# Reshaping a nanobody against a DUF7673 domain protein

The target is a DUF7673 domain-containing protein from Burkholderiales.

Target sequence: MAALCRLLKIAQGDSGQCRHVAGFLLSLYNGNRFKMDLTDFRCLDQAIFADCLAVLKMDYRPAMEVHCYFLNGGEIFEQLAADWNIRDYSLEVPR

Starting nanobody, numbered sequentially along the chain: QVQLQESGGGLVQAGGSLRLSCAKSGRVVLILTVGWFRQAPGKEREFVAAIIAAYDSTNYADSVKGRFTILRDKGMNTAYLQMNSLEPEDTAVYYCAAGSGLTIPEEGFEFWGQGTQVTVSS

Structure prediction before any mutation:
């Protein structure tokens, strides 16, 4: 829980690491809509990466969806996707 | 700016039910806890109920246990207070409060609604 809150605050920042953290969180939020390139982890400071691992451990057998830990989780995660203009695969036309 | 808006208050006969709603709008901030408080004329504001999203846990004042239920739509900006078996003693202005902490005392709530009147007639 603390790790998830720390990562969300970082994802709302404005640096290159913040975008990678946003992508990570969004892929957990909705993996059909948002995809993560796992090599993006290589760009993260060690403490941030450790928090990502903690969230993965929590989400492996989750008690609830990652956004449900917050009363306004849907608002938070959708704003995150909009702020970073993260590619949303549900909006893509099949070829 | 974070804004909380209560709705669903009104006049009801004793034994009746009401459902209060609390909707958040404005700036996107992390909200972990929502609470309901009430203040009757001439009395201090008192805790009614709270929900902590992270633990999906609820807490109630002894005076409302078994009659009131706090609810939320997971991931949505809305919390509810279902009030059943209403008594004249439940007459008060009901306030919604929200915070980014995991605490239930009123000092832990950063955002407050304007209040909605609930009146229970005998």
């Amino acid at each position: 829980m603390a790790a998830l809150c720390r990562l969300l605050k970082i994802a709302q920042g404005d640096s290159g690491q913040c975008r990678h953290v946003a992508g990570f969180l969004l892929s957990l939020y909705n993996g059909n809509r948002f995809k993560m390139d796992l090599t993006d982890f290589r760009c993260l400071d060690q403490a941030i990466f450790a928090d990502c691992l903690a969230v993965l451990k929590m989400d492996y057998r989750p008690a609830m969806e990652v956004h449900c830990y917050f009363l306004n989780g849907g608002e938070i995660f959708e704003q995150l996707a909009a702020d970073w203009n993260i590619r949303d695969y549900s909006l893509e036309v099949p070829r | 700016q974070v804004q909380l808006q209560e709705s669903g208050g009104g006049l009801v006969q004793a034994g009746g039910s009401l459902r209060l709603s609390c909707a958040k709008s404005g700036r996107v901030v992390l909200i972990l806890t929502v609470g309901w408080f009430r203040q009757a004329p001439g009395k201090e504001r008192e805790f009614v109920a709270a929900i902590i999203a992270a633990y999906d846990s609820t807490n109630y004042a002894d005076s409302v246990k078994g009659r009131f239920t706090i609810l939320r739509d997971k991931g949505m900006n809305t919390a509810y207070l279902q009030m059943n078996s209403l008594e004249p003693e439940d007459t008060a202005v009901y306030y919604c409060a929200a915070g980014s902490g995991l605490t239930i005392p009123e000092e832990g709530f950063e955002f407050w609604g304007q209040g909605t009147q609930v009146t229970v007639s005998s």

All structures and binding effects here are computed estimates that only experiments could confirm.

## 1. L32M and T33I

With the CDR1 swaps L32M and T33I, predicted affinity stays about level with the starting sequence. Methionine keeps leucine's contact with target F70 and also reaches target M1, while position 33 only grazes target L71 either way. The added contact brings no evident benefit, so the start remains the parent sequence.

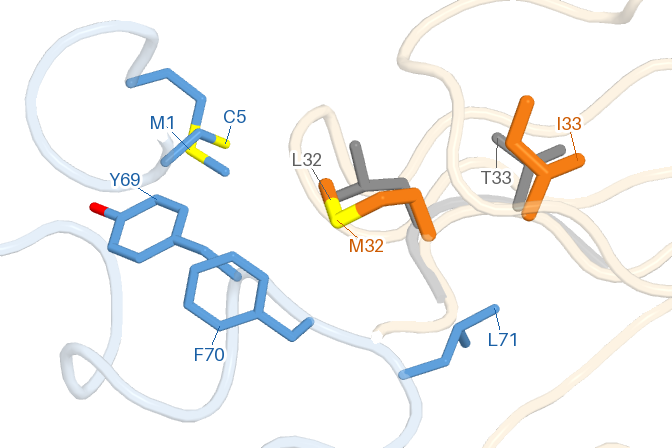
L32M and T33I, with old side chains in gray, new ones in orange and target residues, including M1, F70 and L71, in blue. Each close-up shows one of several predicted models, with close polar atoms joined by dashes; some don't hold up in repeat predictions, and the text doesn't count them.

## 2. L30I and I31L

Variant L30I with I31L has higher predicted affinity than the parent sequence. Both CDR1 positions keep their partners: 30 rests against target L8, F70 and I76, and 31 packs against target L71 and N72, hydrogen-bonding to both through its backbone. Elsewhere, binder K24 and D56 gain packing with target E75 and M64, respectively, and binder R72 leaves target L71. Altered branching may improve the fit, though neither swap can be credited alone. Both are carried forward.

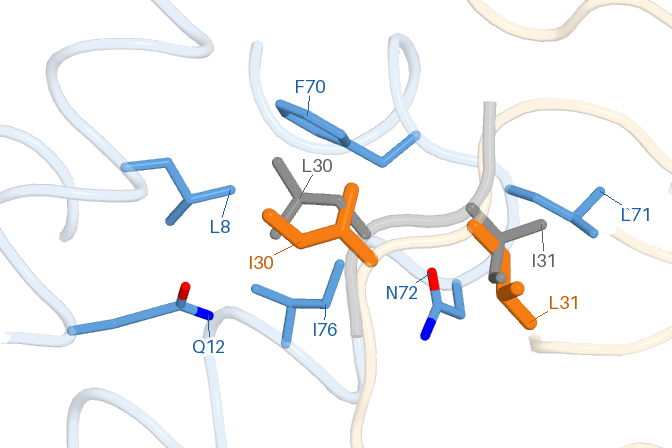
L30I and I31L beside target L8, F70, L71, N72 and I76.

## 3. L31H and A54M

If L31H and A54M were made, binding would be expected to suffer badly. In the parent sequence, binder L31 lies against target L71, and A54 in CDR2 touches target M1 and bonds to the backbone of target Y69. The variant cannot be placed reliably, so histidine's polarity and methionine's bulk are both only suspects.

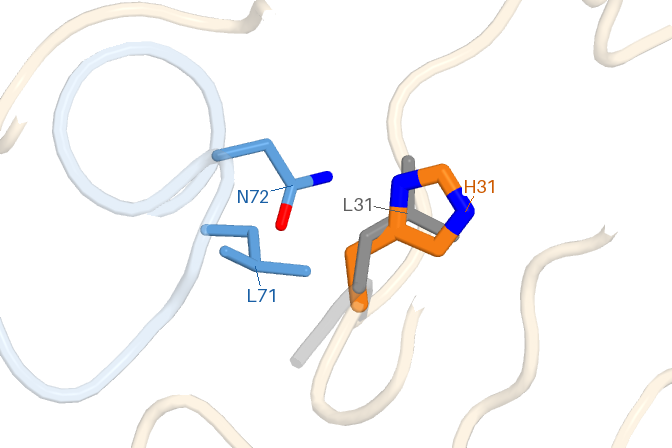
L31H beside target L71 and N72.

## 4. V28T and S100T

For V28T with S100T, the prediction shows little departure from the parent sequence. In CDR1, threonine keeps valine's packing with target E75 and I76, adds a hydrogen bond to that glutamate and loses target Q79, perhaps an even trade. Position 100 in CDR3 makes no lasting contact either way. Neither swap is kept.

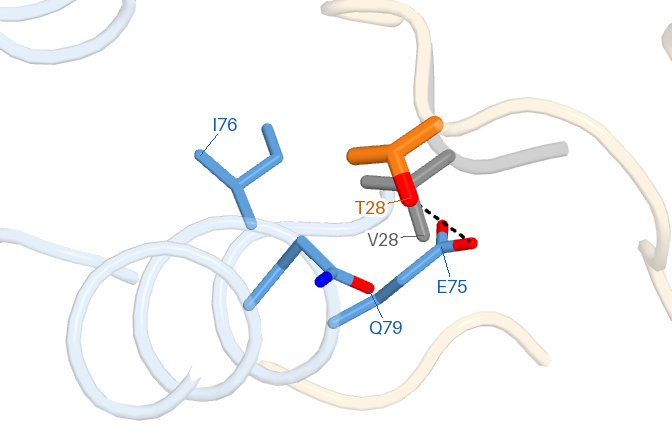
V28T beside target E75, I76 and Q79.

## 5. L31K and D56G

Variant L31K with D56G has far lower predicted affinity and no dependable structure. Lysine would bring a charge to where leucine covers target L71, and glycine removes the CDR2 side chain that meets target M64. Either could account for the loss.

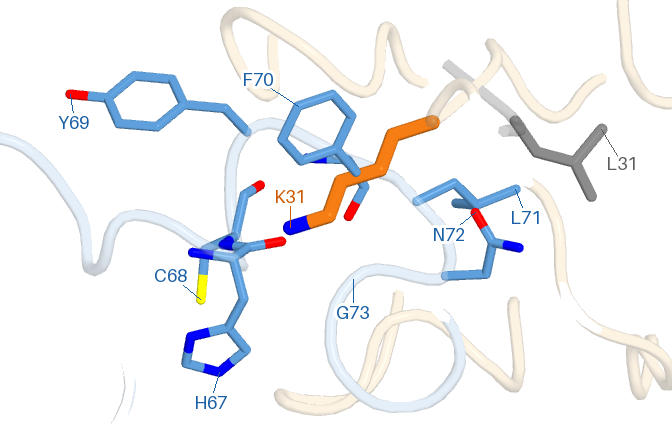
L31K laid onto the parent's pose, near target F70, L71 and N72.

## 6. V29S and L32R

Making V29S and L32R in CDR1 is predicted to compromise binding severely, and the bound arrangement becomes uncertain. Binder V29 bonds to target N72 through its backbone, which serine could in principle preserve. Arginine in place of the greasy leucine against target F70 looks more disruptive, but the two effects are not separated.

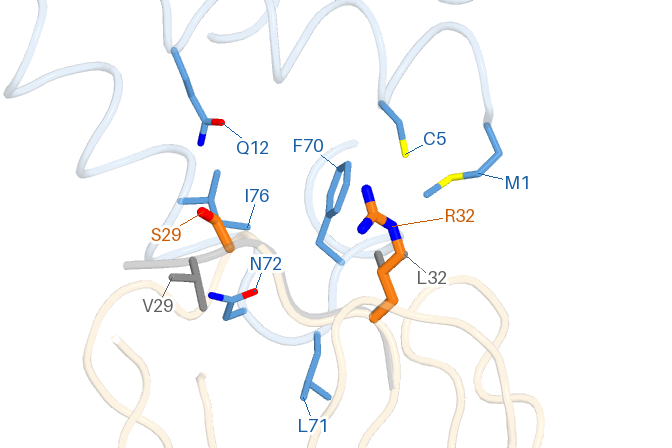
V29S and L32R laid onto the parent's pose, near target C5, F70 and N72.

## 7. I30L and L31F

With I30L and L31F, computed affinity declines steeply, and no trustworthy complex emerges. Position 30 simply regains its starting leucine, so suspicion falls more on phenylalanine. Its rigid ring may fit poorly against target L71 and N72, suggesting that hydrophobicity alone is not enough here.

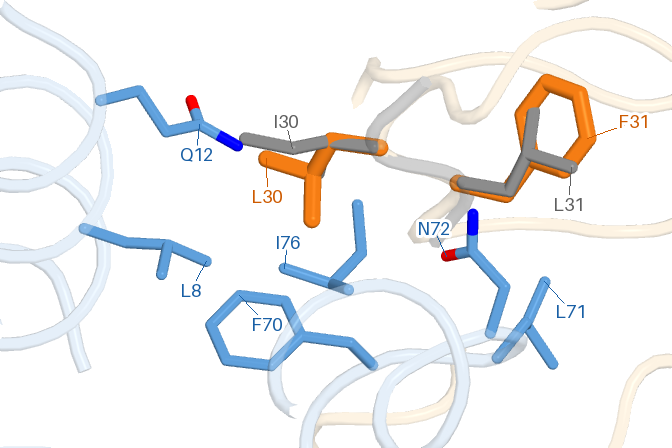
I30L and L31F beside target L8, F70, L71 and N72.

## 8. I30N and L32V

Variant I30N with L32V is similar to the parent sequence in predicted affinity. Asparagine stays against target L8 and I76, loses target F70 and gains a possibly compensating hydrogen bond to target Q12. The smaller valine at 32 still reaches target F70. The parent sequence is unchanged.

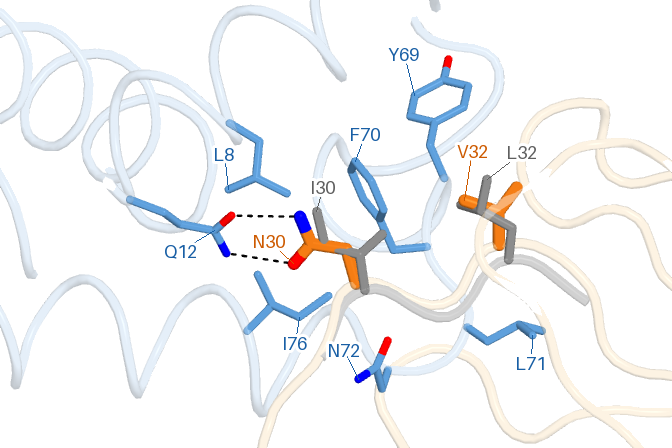
I30N and L32V beside target L8, Q12, F70 and I76.

## 9. V28L and V29T

If V28L and V29T were made, binding would be expected to weaken greatly. Leucine might crowd the spot where binder V28 meets target E75, I76 and Q79, while threonine might disturb the loop's backbone bond to target N72. Without a reliable structure, the contacts cannot explain why such mild swaps cost so much.

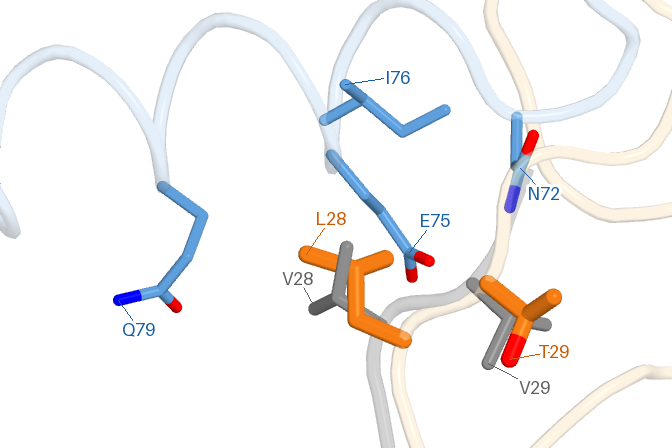
V28L and V29T beside target N72, E75, I76 and Q79.

## 10. I30V and V34I

For I30V with V34I, modelled affinity hardly departs from the parent sequence. The shorter side chain at 30 gives up target L8 but holds target F70 and I76, and position 34, also in CDR1, still meets target L71. These small size changes seem tolerated together, but neither is adopted.

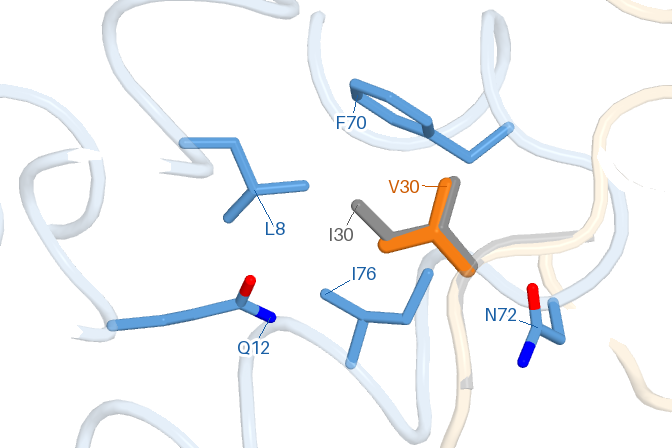
I30V beside target L8, F70 and I76.

## 11. G26F and V28T

Variant G26F with V28T has far higher predicted affinity. Where glycine made no stable contact, phenylalanine in CDR1 lies against target loop residues L71 and N72, with a backbone hydrogen bond to the latter. Position 28 leaves target E75, I76 and Q79 and bonds through its backbone to target Q12.

Framework K24 of the binder trades its salt bridge with target E75 for contacts with target L71 and N72, and binder V29 loses its bond to that asparagine. Since V28T made little difference in variant 4, the ring covering the loop is the likelier cause. Both swaps enter the parent sequence.

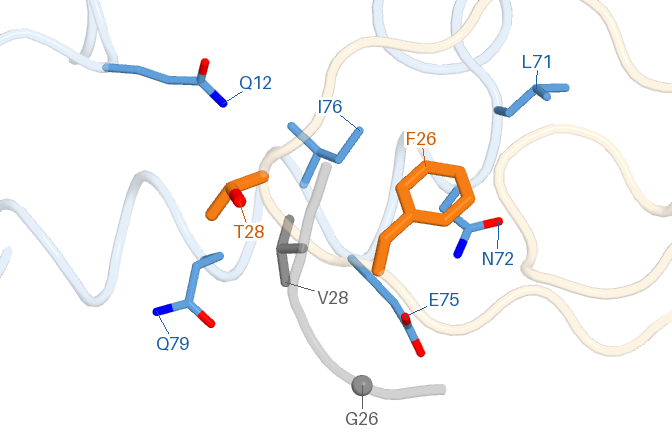
G26F and V28T beside target Q12, L71, N72 and E75.

## 12. F26Y and A98W

Making F26Y and A98W is predicted to damage binding heavily, leaving no credible placement. Tyrosine adds a hydroxyl to the ring on target L71 and N72, while tryptophan replaces a tiny CDR3 residue that just brushes target L71. Crowding is plausible, but tyrosine cannot be judged separately.

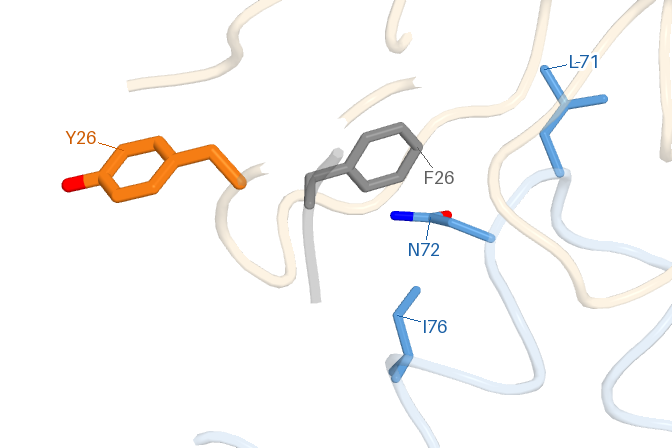
F26Y beside target L71, N72 and I76.

## 13. F26T and L32R

With F26T and L32R, predicted affinity falls far below the parent sequence. Threonine only skims target N72 and E75, and binder K24 loses target L71 and N72. Arginine retains leucine's contact with target C5 but not F70. Binder V29 and L31 regain bonds to target N72, apparently too little to offset the lost hydrophobic packing.

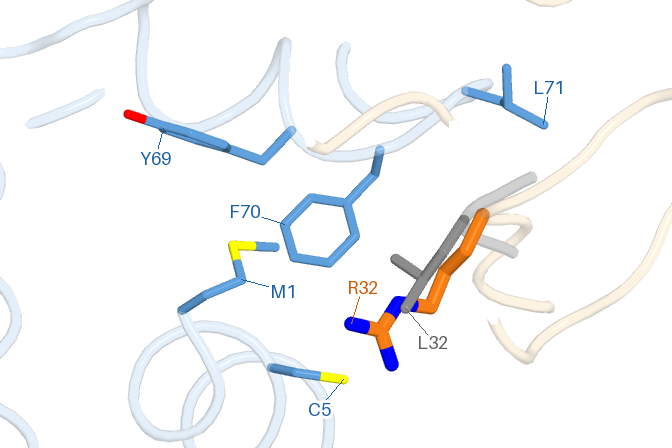
L32R beside target M1, C5 and F70.

## 14. R27L and L31P

Variant R27L with L31P has much lower computed affinity and no well-defined pose. Proline lacks an amide hydrogen and restricts the chain, which could break the backbone pairing with target L71. Replacing CDR1 residue R27, which rests on target Q79, may also contribute.

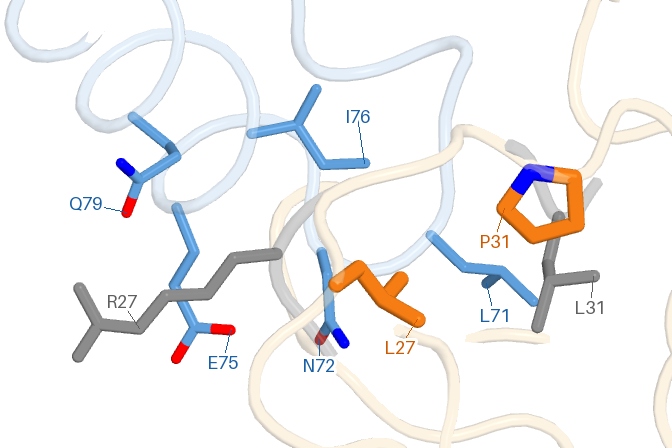
R27L and L31P beside target L71, N72 and Q79.

## 15. F26L and D56A

If F26L and D56A were made, much weaker binding would be expected. Leucine loses the ring's contact with target L71 and scarcely reaches target N72, while alanine barely meets target M64. Binder K24 also loses its bond to target N72. Contacts gained elsewhere, such as binder I30 with target I76, do not appear to compensate.

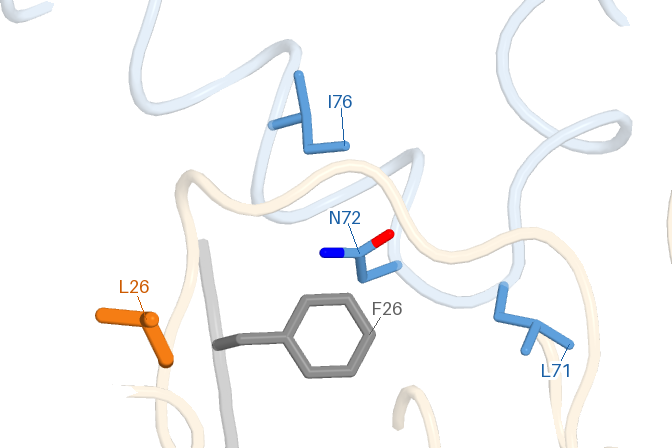
F26L beside target L71, N72 and I76.

## 16. F26G and S57T

For F26G with S57T, the prediction is a large decline. The ring's packing disappears, binder K24 returns to its salt bridge with target E75, and binder T28 bonds to the same glutamate. Position 57 in CDR2 has no steady contact before or after, making this the clearest evidence that binder F26 matters and T28 is insufficient.

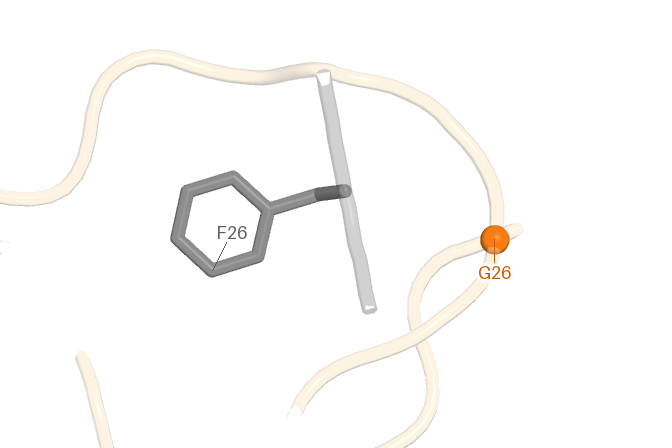
F26G, with the parent binder laid onto the variant's pose and no target residue close enough to draw.

## 17. F26I and A53K

Variant F26I with A53K has far lower predicted affinity and cannot be positioned with confidence. Isoleucine may fail to cover target L71 and N72 as the ring does. Lysine may also be too long for a CDR2 site where alanine sits just off target M64 and C68 through L71.

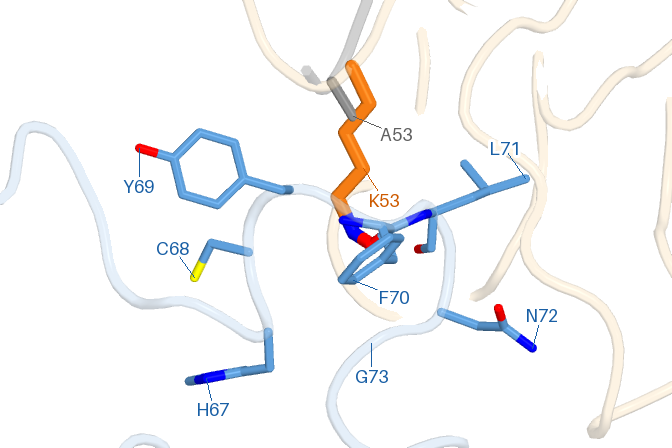
A53K beside target C68, Y69, F70 and L71.

## What this target wants from a binder

The best design is variant 11, carrying G26F, V28T, L30I and I31L. It is predicted to bind far better than the start, with a confidently modelled interface.

Final sequence: QVQLQESGGGLVQAGGSLRLSCAKSFRTVILLTVGWFRQAPGKEREFVAAIIAAYDSTNYADSVKGRFTILRDKGMNTAYLQMNSLEPEDTAVYYCAAGSGLTIPEEGFEFWGQGTQVTVSS

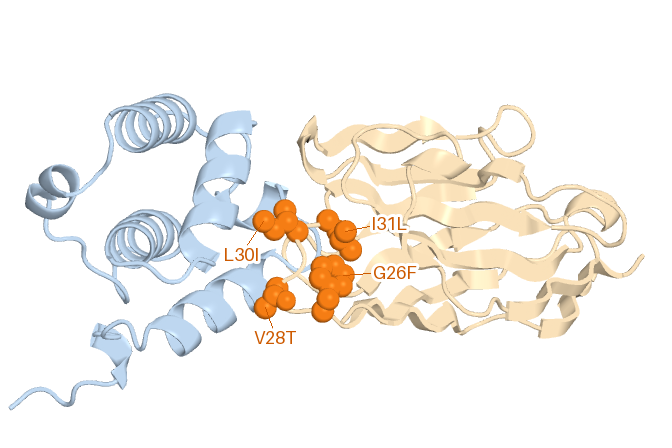
The final complex, with the target pale blue, the binder pale orange and side chains that differ from the start as orange spheres.

The predictions favor a binder that covers the target loop at F70, L71 and N72 with well-fitted hydrophobic side chains and backbone hydrogen bonds. In CDR1, that means phenylalanine at 26, leucine at 31 paired with isoleucine at 30, and moderately sized nonpolar residues at 32 and 34. Position 30 also appears to accept valine or asparagine, and 28 valine or threonine, although those comparisons precede F26.

Around this core, binder K24 joins the grip on target L71 and N72, and binder A54 and D56 meet target M1 and M64. The binder's framework residues R72, K74 and G75 hold target M64, C68, G73 and G74.

The predictions disfavor smaller side chains at binder position 26, charged or aromatic residues or proline at 31, arginine at 32, and added bulk at 53, 54 or 98. Even the conservative pair V28L and V29T fares poorly. Because every swap comes with a partner, these cautions are inferences, and keeping F26 is the best supported.